# Tuning a minibinder against a PF11372 domain protein

The starting design was a 78-residue helical minibinder, modelled with its first helix, third helix and a loop resting against a PF11372 domain protein from Bacillota. All structures and binding outcomes here were computed, and none was measured.

Target sequence: MQTITKHELQKMGFGPSQSADIVRRAKIYLVNKGYGYYSSKRLGRVPLSSVEHILGFPIDTKELEEKHHHA

Starting binder: PPLSLRERMIKVVARFAVRYEQGPAAAREAIAEIKRESGGRIRFPSIEQGLWLYDLFAGNPESRRLLERYMAEERRRQ

Predicted structure:
Amino acid sequence: MQTITKHELQKMGFGPSQSADIVRRAKIYLVNKGYGYYSSKRLGRVPLSSVEHILGFPIDTKELEEKHHHA
Amino acid sequence: PPLSLRERMIKVVARFAVRYEQGPAAAREAIAEIKRESGGRIRFPSIEQGLWLYDLFAGNPESRRLLERYMAEERRRQ
Repeated sequence: MQTITKHELQKMGFGPSQSADIVRRAKIYLVNKGYGYYSSKRLGRVPLSSVEHILGFPIDTKELEEKHHHA
Repeated sequence: PPLSLRERMIKVVARFAVRYEQGPAAAREAIAEIKRESGGRIRFPSIEQGLWLYDLFAGNPESRRLLERYMAEERRRQ
């Protein structure tokens, strides 16, 4: 299962507060689905699919690797 | 160079936002059109989700500038 943090979202071009908001909403979504593990404020890594869900967009794994590793 | 994920998202959100200016029924139609055109890959589950994405991008100066540009382009197409 692929996972993502706010730092990887920032490397994709989202601002710091945008990235934090995305992860926060993904955690709320996961808790609402019954995954209480994600209620922890210290937890910053979420399943990629949860972020795809709250954004409504697929995230290509190529975007995670190439966009955020400077060539 | 191809548009980043963020830029592609802003473009789609701009289309939604312009339709929302015409009312919630037009916004719902835009959601259905976007889903159909993307082969189901882009799925806004509600107007509330679309408005949250709009606010997300509007709250950052750089993304707000792109959002406003794409909305102006979309209005010309309408």

On binder helix 1, Leu5, Met9 and Val12 covered a hydrophobic patch formed by target Phe14, Leu55, Phe57 and Ile59. The binder's loop ran alongside target Gly56 to Pro58. From helix 3, Trp52 and Leu56 leaned on the target helix carrying Gln18, Ile22 and Arg25, and Ser63 on helix 4 hydrogen-bonded to that same Gln18. Both chains happened to have a phenylalanine at position 57.

Each step mutated the best design so far, called the reference, and was judged against it.

## The loop and the patch around target Phe14

Step 1, R43F+F57G, was expected to give a weaker binder. Position 43 in the binder's loop kept its hydrogen bond to target Gly56, which joined the two backbones and needed no particular side chain. Glycine at binder position 57 lost the packing against target Phe14, although binder Trp52 gained a hydrogen bond to target Asp21. The missing ring was a plausible cause, but the paired mutations could not be separated. Neither was kept.

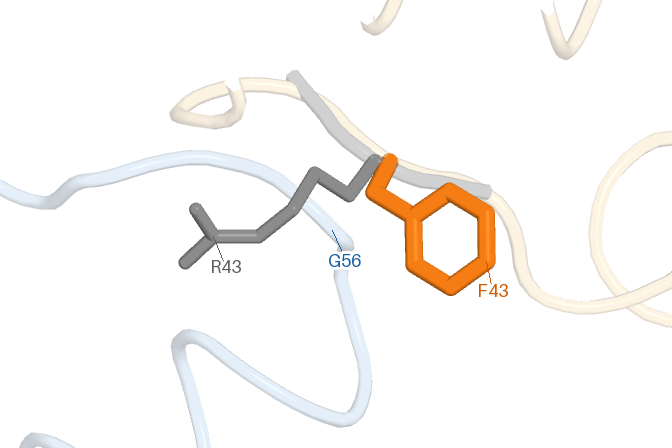
R43F beside target Gly56, with the old side chain in gray, the new one in orange and the target in blue. These views use one predicted model apiece and draw its polar contacts as dashes; only those that persist from model to model count as bonds in the text.

In step 2, F57R alone was expected to make a far weaker binder. Where the binder's phenylalanine had rested on target Phe14, the arginine variant could not be placed reliably on the target at all. A charge may be poorly tolerated beside that hydrophobic patch, though there were no trustworthy contacts to confirm it.

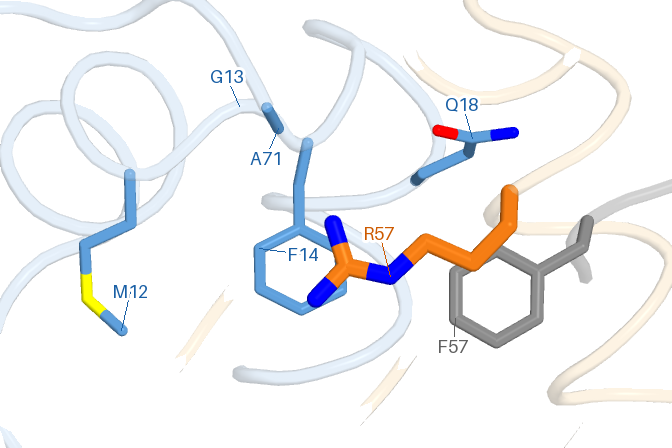
The binder's F57R mutation, with target residues including Met12, Gly13, Phe14 and Gln18.

A weaker binder was the prediction for M9F in step 3. On helix 1, Met9 had reached target Phe14, Leu55 and Phe57, whereas phenylalanine met only target Phe57. Both side chains are hydrophobic, so shape was the likely difference: methionine can bend to follow an uneven surface, and a rigid ring cannot.

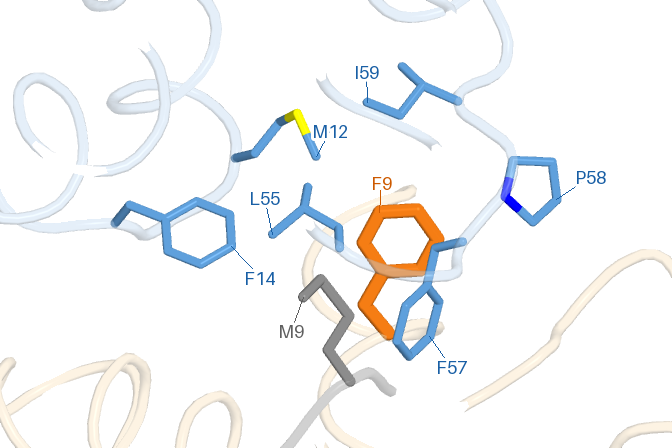
M9F among target residues including Phe14, Leu55 and Phe57.

## Helix 3 and the loop leading into it

Step 4 introduced W52Q, and the result was expected to be a weaker binder. The tryptophan had bridged two target helices, lying against Ile22 and Arg25 on one and Ile54 and Leu55 on the other. Glutamine found no lasting partner, and binder Gln49 lost its hydrogen bond to the backbone of target Ile54. A smaller, polar side chain probably could not replace the broad indole surface.

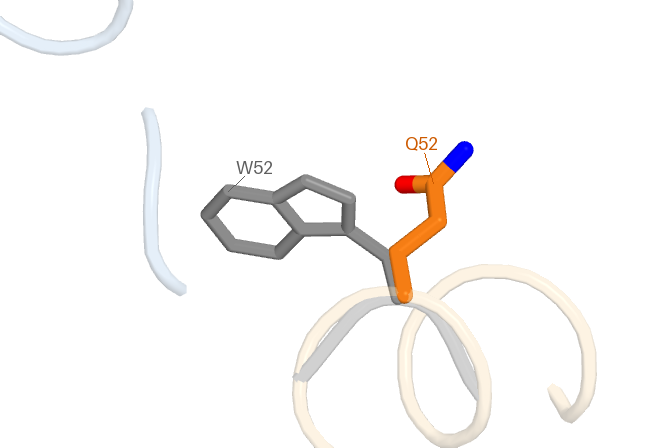
W52Q, with the old binder laid onto the new pose and no target residue near enough to draw.

I42M, in step 5, was predicted to weaken binding. Methionine still lay against target Phe57, as isoleucine had, but binder Arg41 left target Pro58 and binder Gln49 lost its bond to target Ile54. Isoleucine branches close to the backbone and may have steadied the loop in a way that methionine did not. The starting design remained the reference.

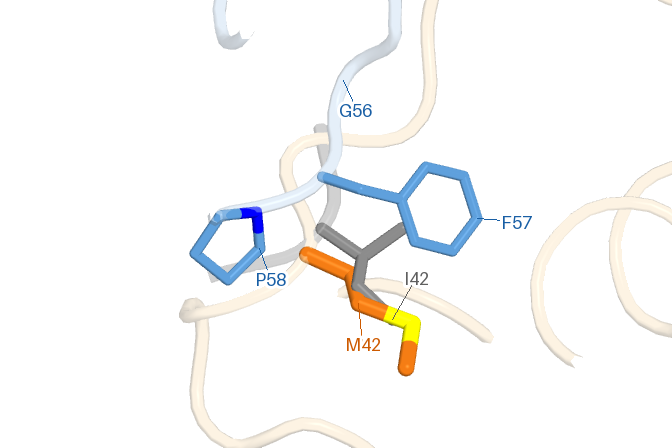
I42M next to target Gly56, Phe57 and Pro58.

With G50L in step 6, the design was expected to be a far stronger binder, and it became the reference. Neither glycine nor leucine at this helix 3 position made steady contact with the target. The gains appeared elsewhere: binder Leu5 reached target Phe57, binder Phe44 settled against target Gly56, and binder Gln49 added a hydrogen bond to the backbone of target His53. Leucine favors a helix much more than glycine does, so it may have firmed up helix 3 and positioned the surrounding residues.

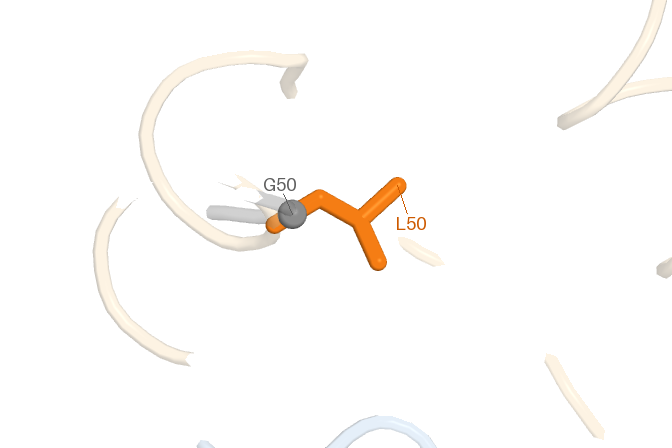
G50L, with no target residue close enough to be shown.

## Polar side chains around the hydrophobic patch

Step 7 tried R8V on helix 1, giving what was expected to be a far weaker binder. In this reference Arg8 only grazed target Phe57, although in the starting design it had formed a salt bridge with target Glu63. Valine made no lasting contact, and binder Phe44 came away from target Gly56. These small changes did not explain so large a drop; the lost positive charge and valine's poor fit in helices may have contributed.

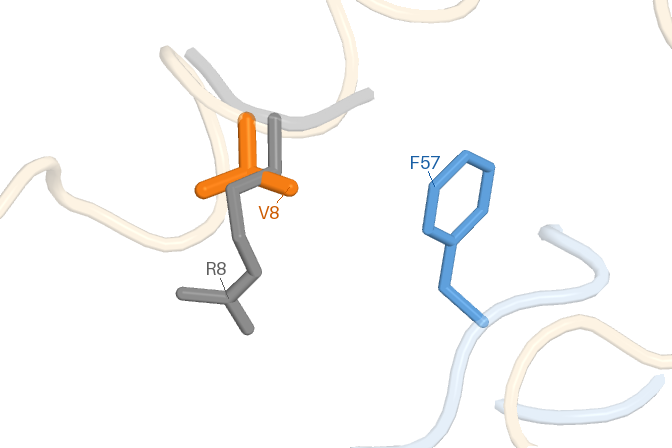
R8V near target Phe57.

Q49E followed in step 8, with a far weaker binder predicted. Gln49 had rested on target Ile54 and hydrogen-bonded to the backbone of both His53 and Ile54, while glutamate kept none of this. Glutamine's amide can donate hydrogen bonds to backbone carbonyls, and a charged carboxylate cannot, which probably explained the loss. Binder Glu48 also lost its salt bridge to target Arg25, and binder Phe44 and Leu56 parted from target Gly56 and Asp21, respectively.

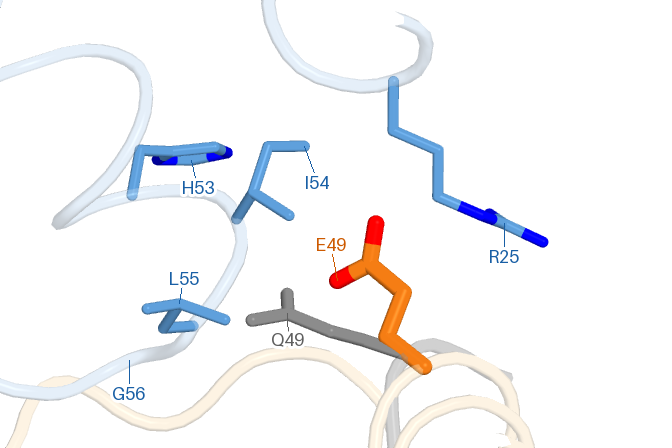
Q49E with target Arg25 and the stretch from His53 to Gly56.

Step 9, P45E, was expected to yield a stronger binder and joined G50L in the reference. Proline at this loop position had no steady target partner, and glutamate just brushed target His53. So light a touch was an incomplete explanation. A carboxylate can accept a hydrogen bond from histidine, and removing proline may also have let the loop relax.

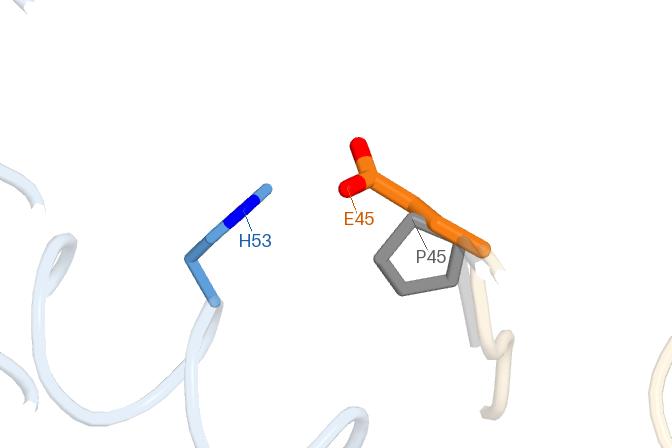
P45E beside target His53.

## Around target Gln18 and back along the loop

Step 10 combined N60D+S63D, and the pair was expected to make a stronger binder. Both were carried forward. Binder Asn60 had packed against target Gln18, which Asp60 only skimmed, while Asp63 preserved the serine's hydrogen bond to that glutamine. Binder Arg6 stopped packing against target Gly13. The contacts offered no clear reason for the gain. Aspartates often stabilize the beginning of a helix and might have done so for helix 4, but neither mutation could be credited alone.

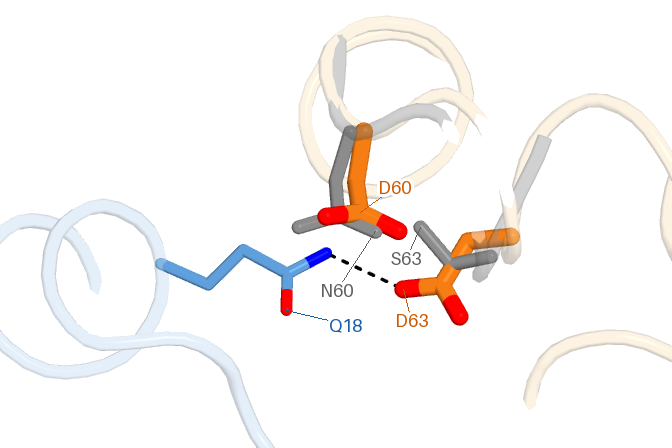
N60D+S63D around target Gln18.

After F44P+E62N in step 11, predicted binding was about the same, and the reference stood. Binder Phe44 had lain against target Gly56 and Phe57, whereas proline scarcely reached Gly56. Position 62 on helix 4 had no steady target contact in either form. Binder Arg41 left target Pro58, and binder Glu45 lost the packing and hydrogen bond it had by then formed with target His53. New packing of binder Leu5 on target Phe14 and binder Trp52 on target Leu55 may have offset those losses.

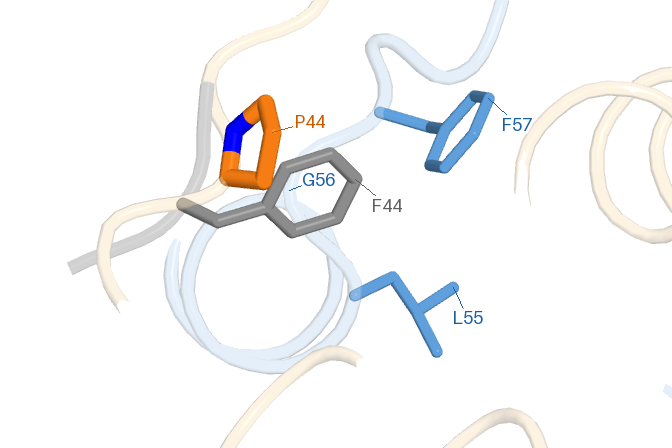
F44P alongside target Leu55, Gly56 and Phe57.

D63Y, in step 12, was expected to produce a far weaker binder. Aspartate's hydrogen bond to target Gln18 gave way to a tyrosine that leaned on Gln18 and bonded to the backbone of target Gly13. Binder Arg6 gained contacts with target Met12 and Gly13, and binder Trp52 bonded to target Asp21. However, binder Glu45 lost its hydrogen bond to target His53, and binder Glu48 its salt bridge to target Arg25. The bulky ring may have shifted the binder, trading valuable interactions for less useful ones.

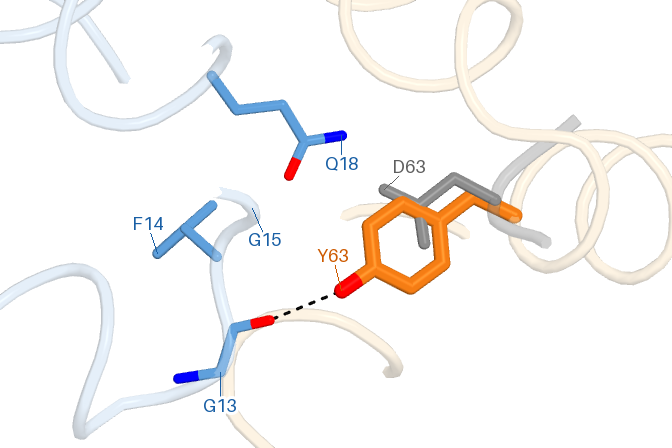
D63Y with target Gly13, Phe14, Gly15 and Gln18.

## Across helix 1, the loop and helix 3

Step 13 made R8E+W52E, for which a far weaker binder was expected. Binder Arg8 had paired with target Glu63; the glutamate, now like-charged, lay against target Phe57 instead. At binder position 52, packing against target Ile22, Arg25 and Ile54 was replaced by a backbone hydrogen bond to Arg25. Binder Glu45 and Glu48 also lost their respective links to target His53 and Arg25. Either mutation could have been costly, since both positions had fared badly when changed singly to other residues.

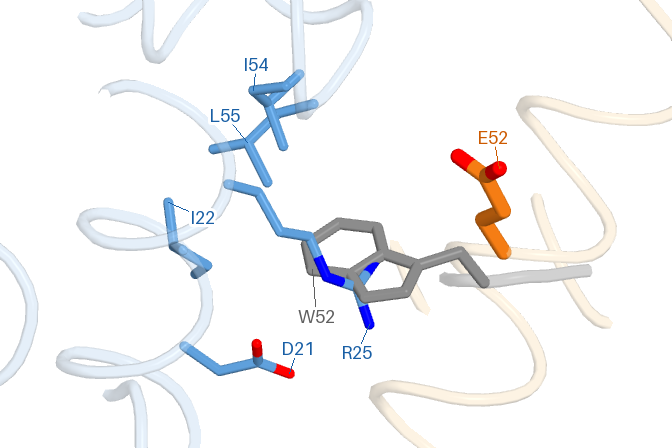
W52E facing target Asp21, Ile22, Arg25, Ile54 and Leu55.

R43H, in step 14, left the expected binding essentially unchanged and was not adopted. Histidine held the same backbone hydrogen bond to target Gly56 as arginine and phenylalanine had. This loop position apparently contributed through its main chain, which suggested, without proving, that F57G had been the costlier half of step 1.

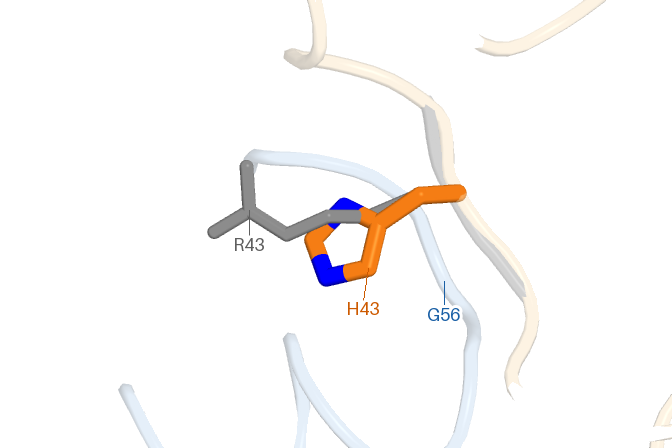
R43H next to target Gly56.

Step 15 brought L5F, expected to be neither a stronger nor a weaker binder. Leu5 on helix 1 had touched target Phe57 and Ile59, and the ring extended this to target Met12, Phe14, Leu55 and Glu63. The contacts did not reveal why the wider reach brought no benefit. Leucine may already have covered the useful surface, and it stayed.

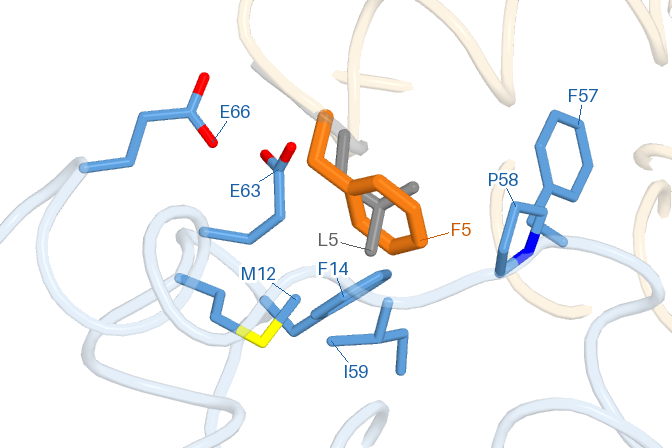
L5F among target residues including Met12, Phe14, Phe57, Ile59 and Glu63.

In step 16, the binder's F57I mutation was predicted to bind about as well as the reference and was not kept. Isoleucine gave up the packing on target Phe14 and only brushed target Gln18. Meanwhile binder Leu5 reached target Phe14, and binder Arg6 and Asp60 settled against target Gly13 and Gln18, respectively. Taken with the glycine and arginine variants, this suggested that hydrophobic bulk mattered more here than an aromatic ring.

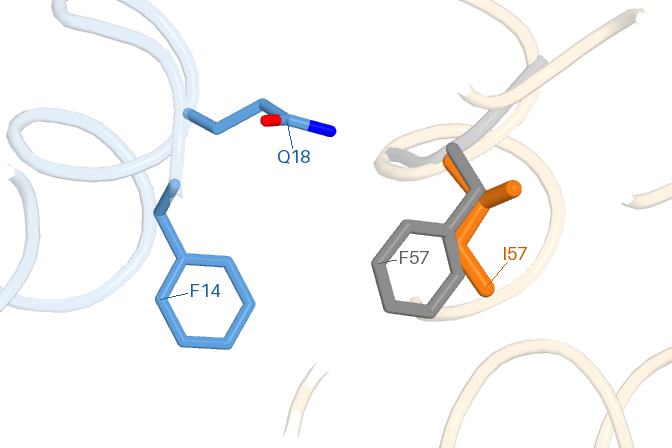
The binder's F57I mutation near target Phe14 and Gln18.

## What this target wants from a binder

The best design was the reference from step 10, carrying P45E+G50L+N60D+S63D. It was expected to be a far stronger binder than the start, and its interface was modelled with confidence.

Final binder: PPLSLRERMIKVVARFAVRYEQGPAAAREAIAEIKRESGGRIRFESIEQLLWLYDLFAGDPEDRRLLERYMAEERRRQ

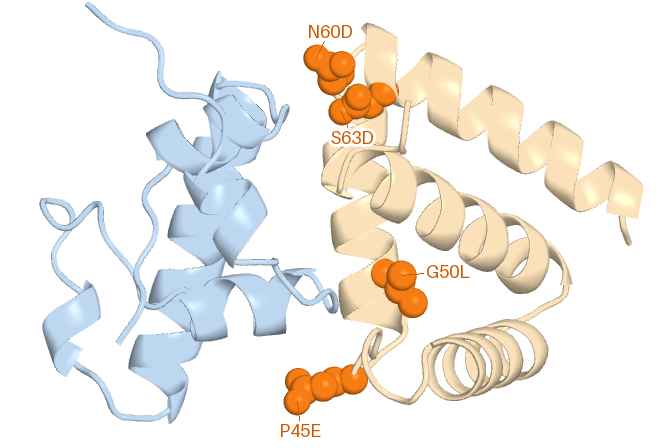
The whole final complex, with the target in pale blue, the binder in pale orange and side chains that differ from the start as orange spheres.

The predictions favored keeping the binder's hydrophobic center: a flexible methionine at 9 against target Phe14, Leu55 and Phe57, a branched isoleucine at 42 against target Phe57, and a broad tryptophan at 52 across target Ile22, Arg25 and Ile54. Binder positions 5 and 57 each accepted another sizeable hydrophobic residue, and position 43 seemed to work through its backbone.

Around that center, they favored a hydrogen-bond donor at binder position 49 for the backbone of target His53 and Ile54, arginine at 8 near target Glu63, and glutamate at 45 near target His53. Binder Glu48 was never mutated, but its salt bridge to target Arg25 vanished in several of the poorest variants. Aspartates at binder positions 60 and 63 were favored as a pair near target Gln18. So was leucine at 50, which brought a large predicted gain without any steady target contact.

The predictions argued against a rigid ring at binder position 9, a bulky one at 63, an acid at 49, arginine at 57, and the loss of Arg8 or Trp52. Extra contacts alone were a poor guide: the favored mutations left the hydrophobic contact residues in place and adjusted what surrounded them.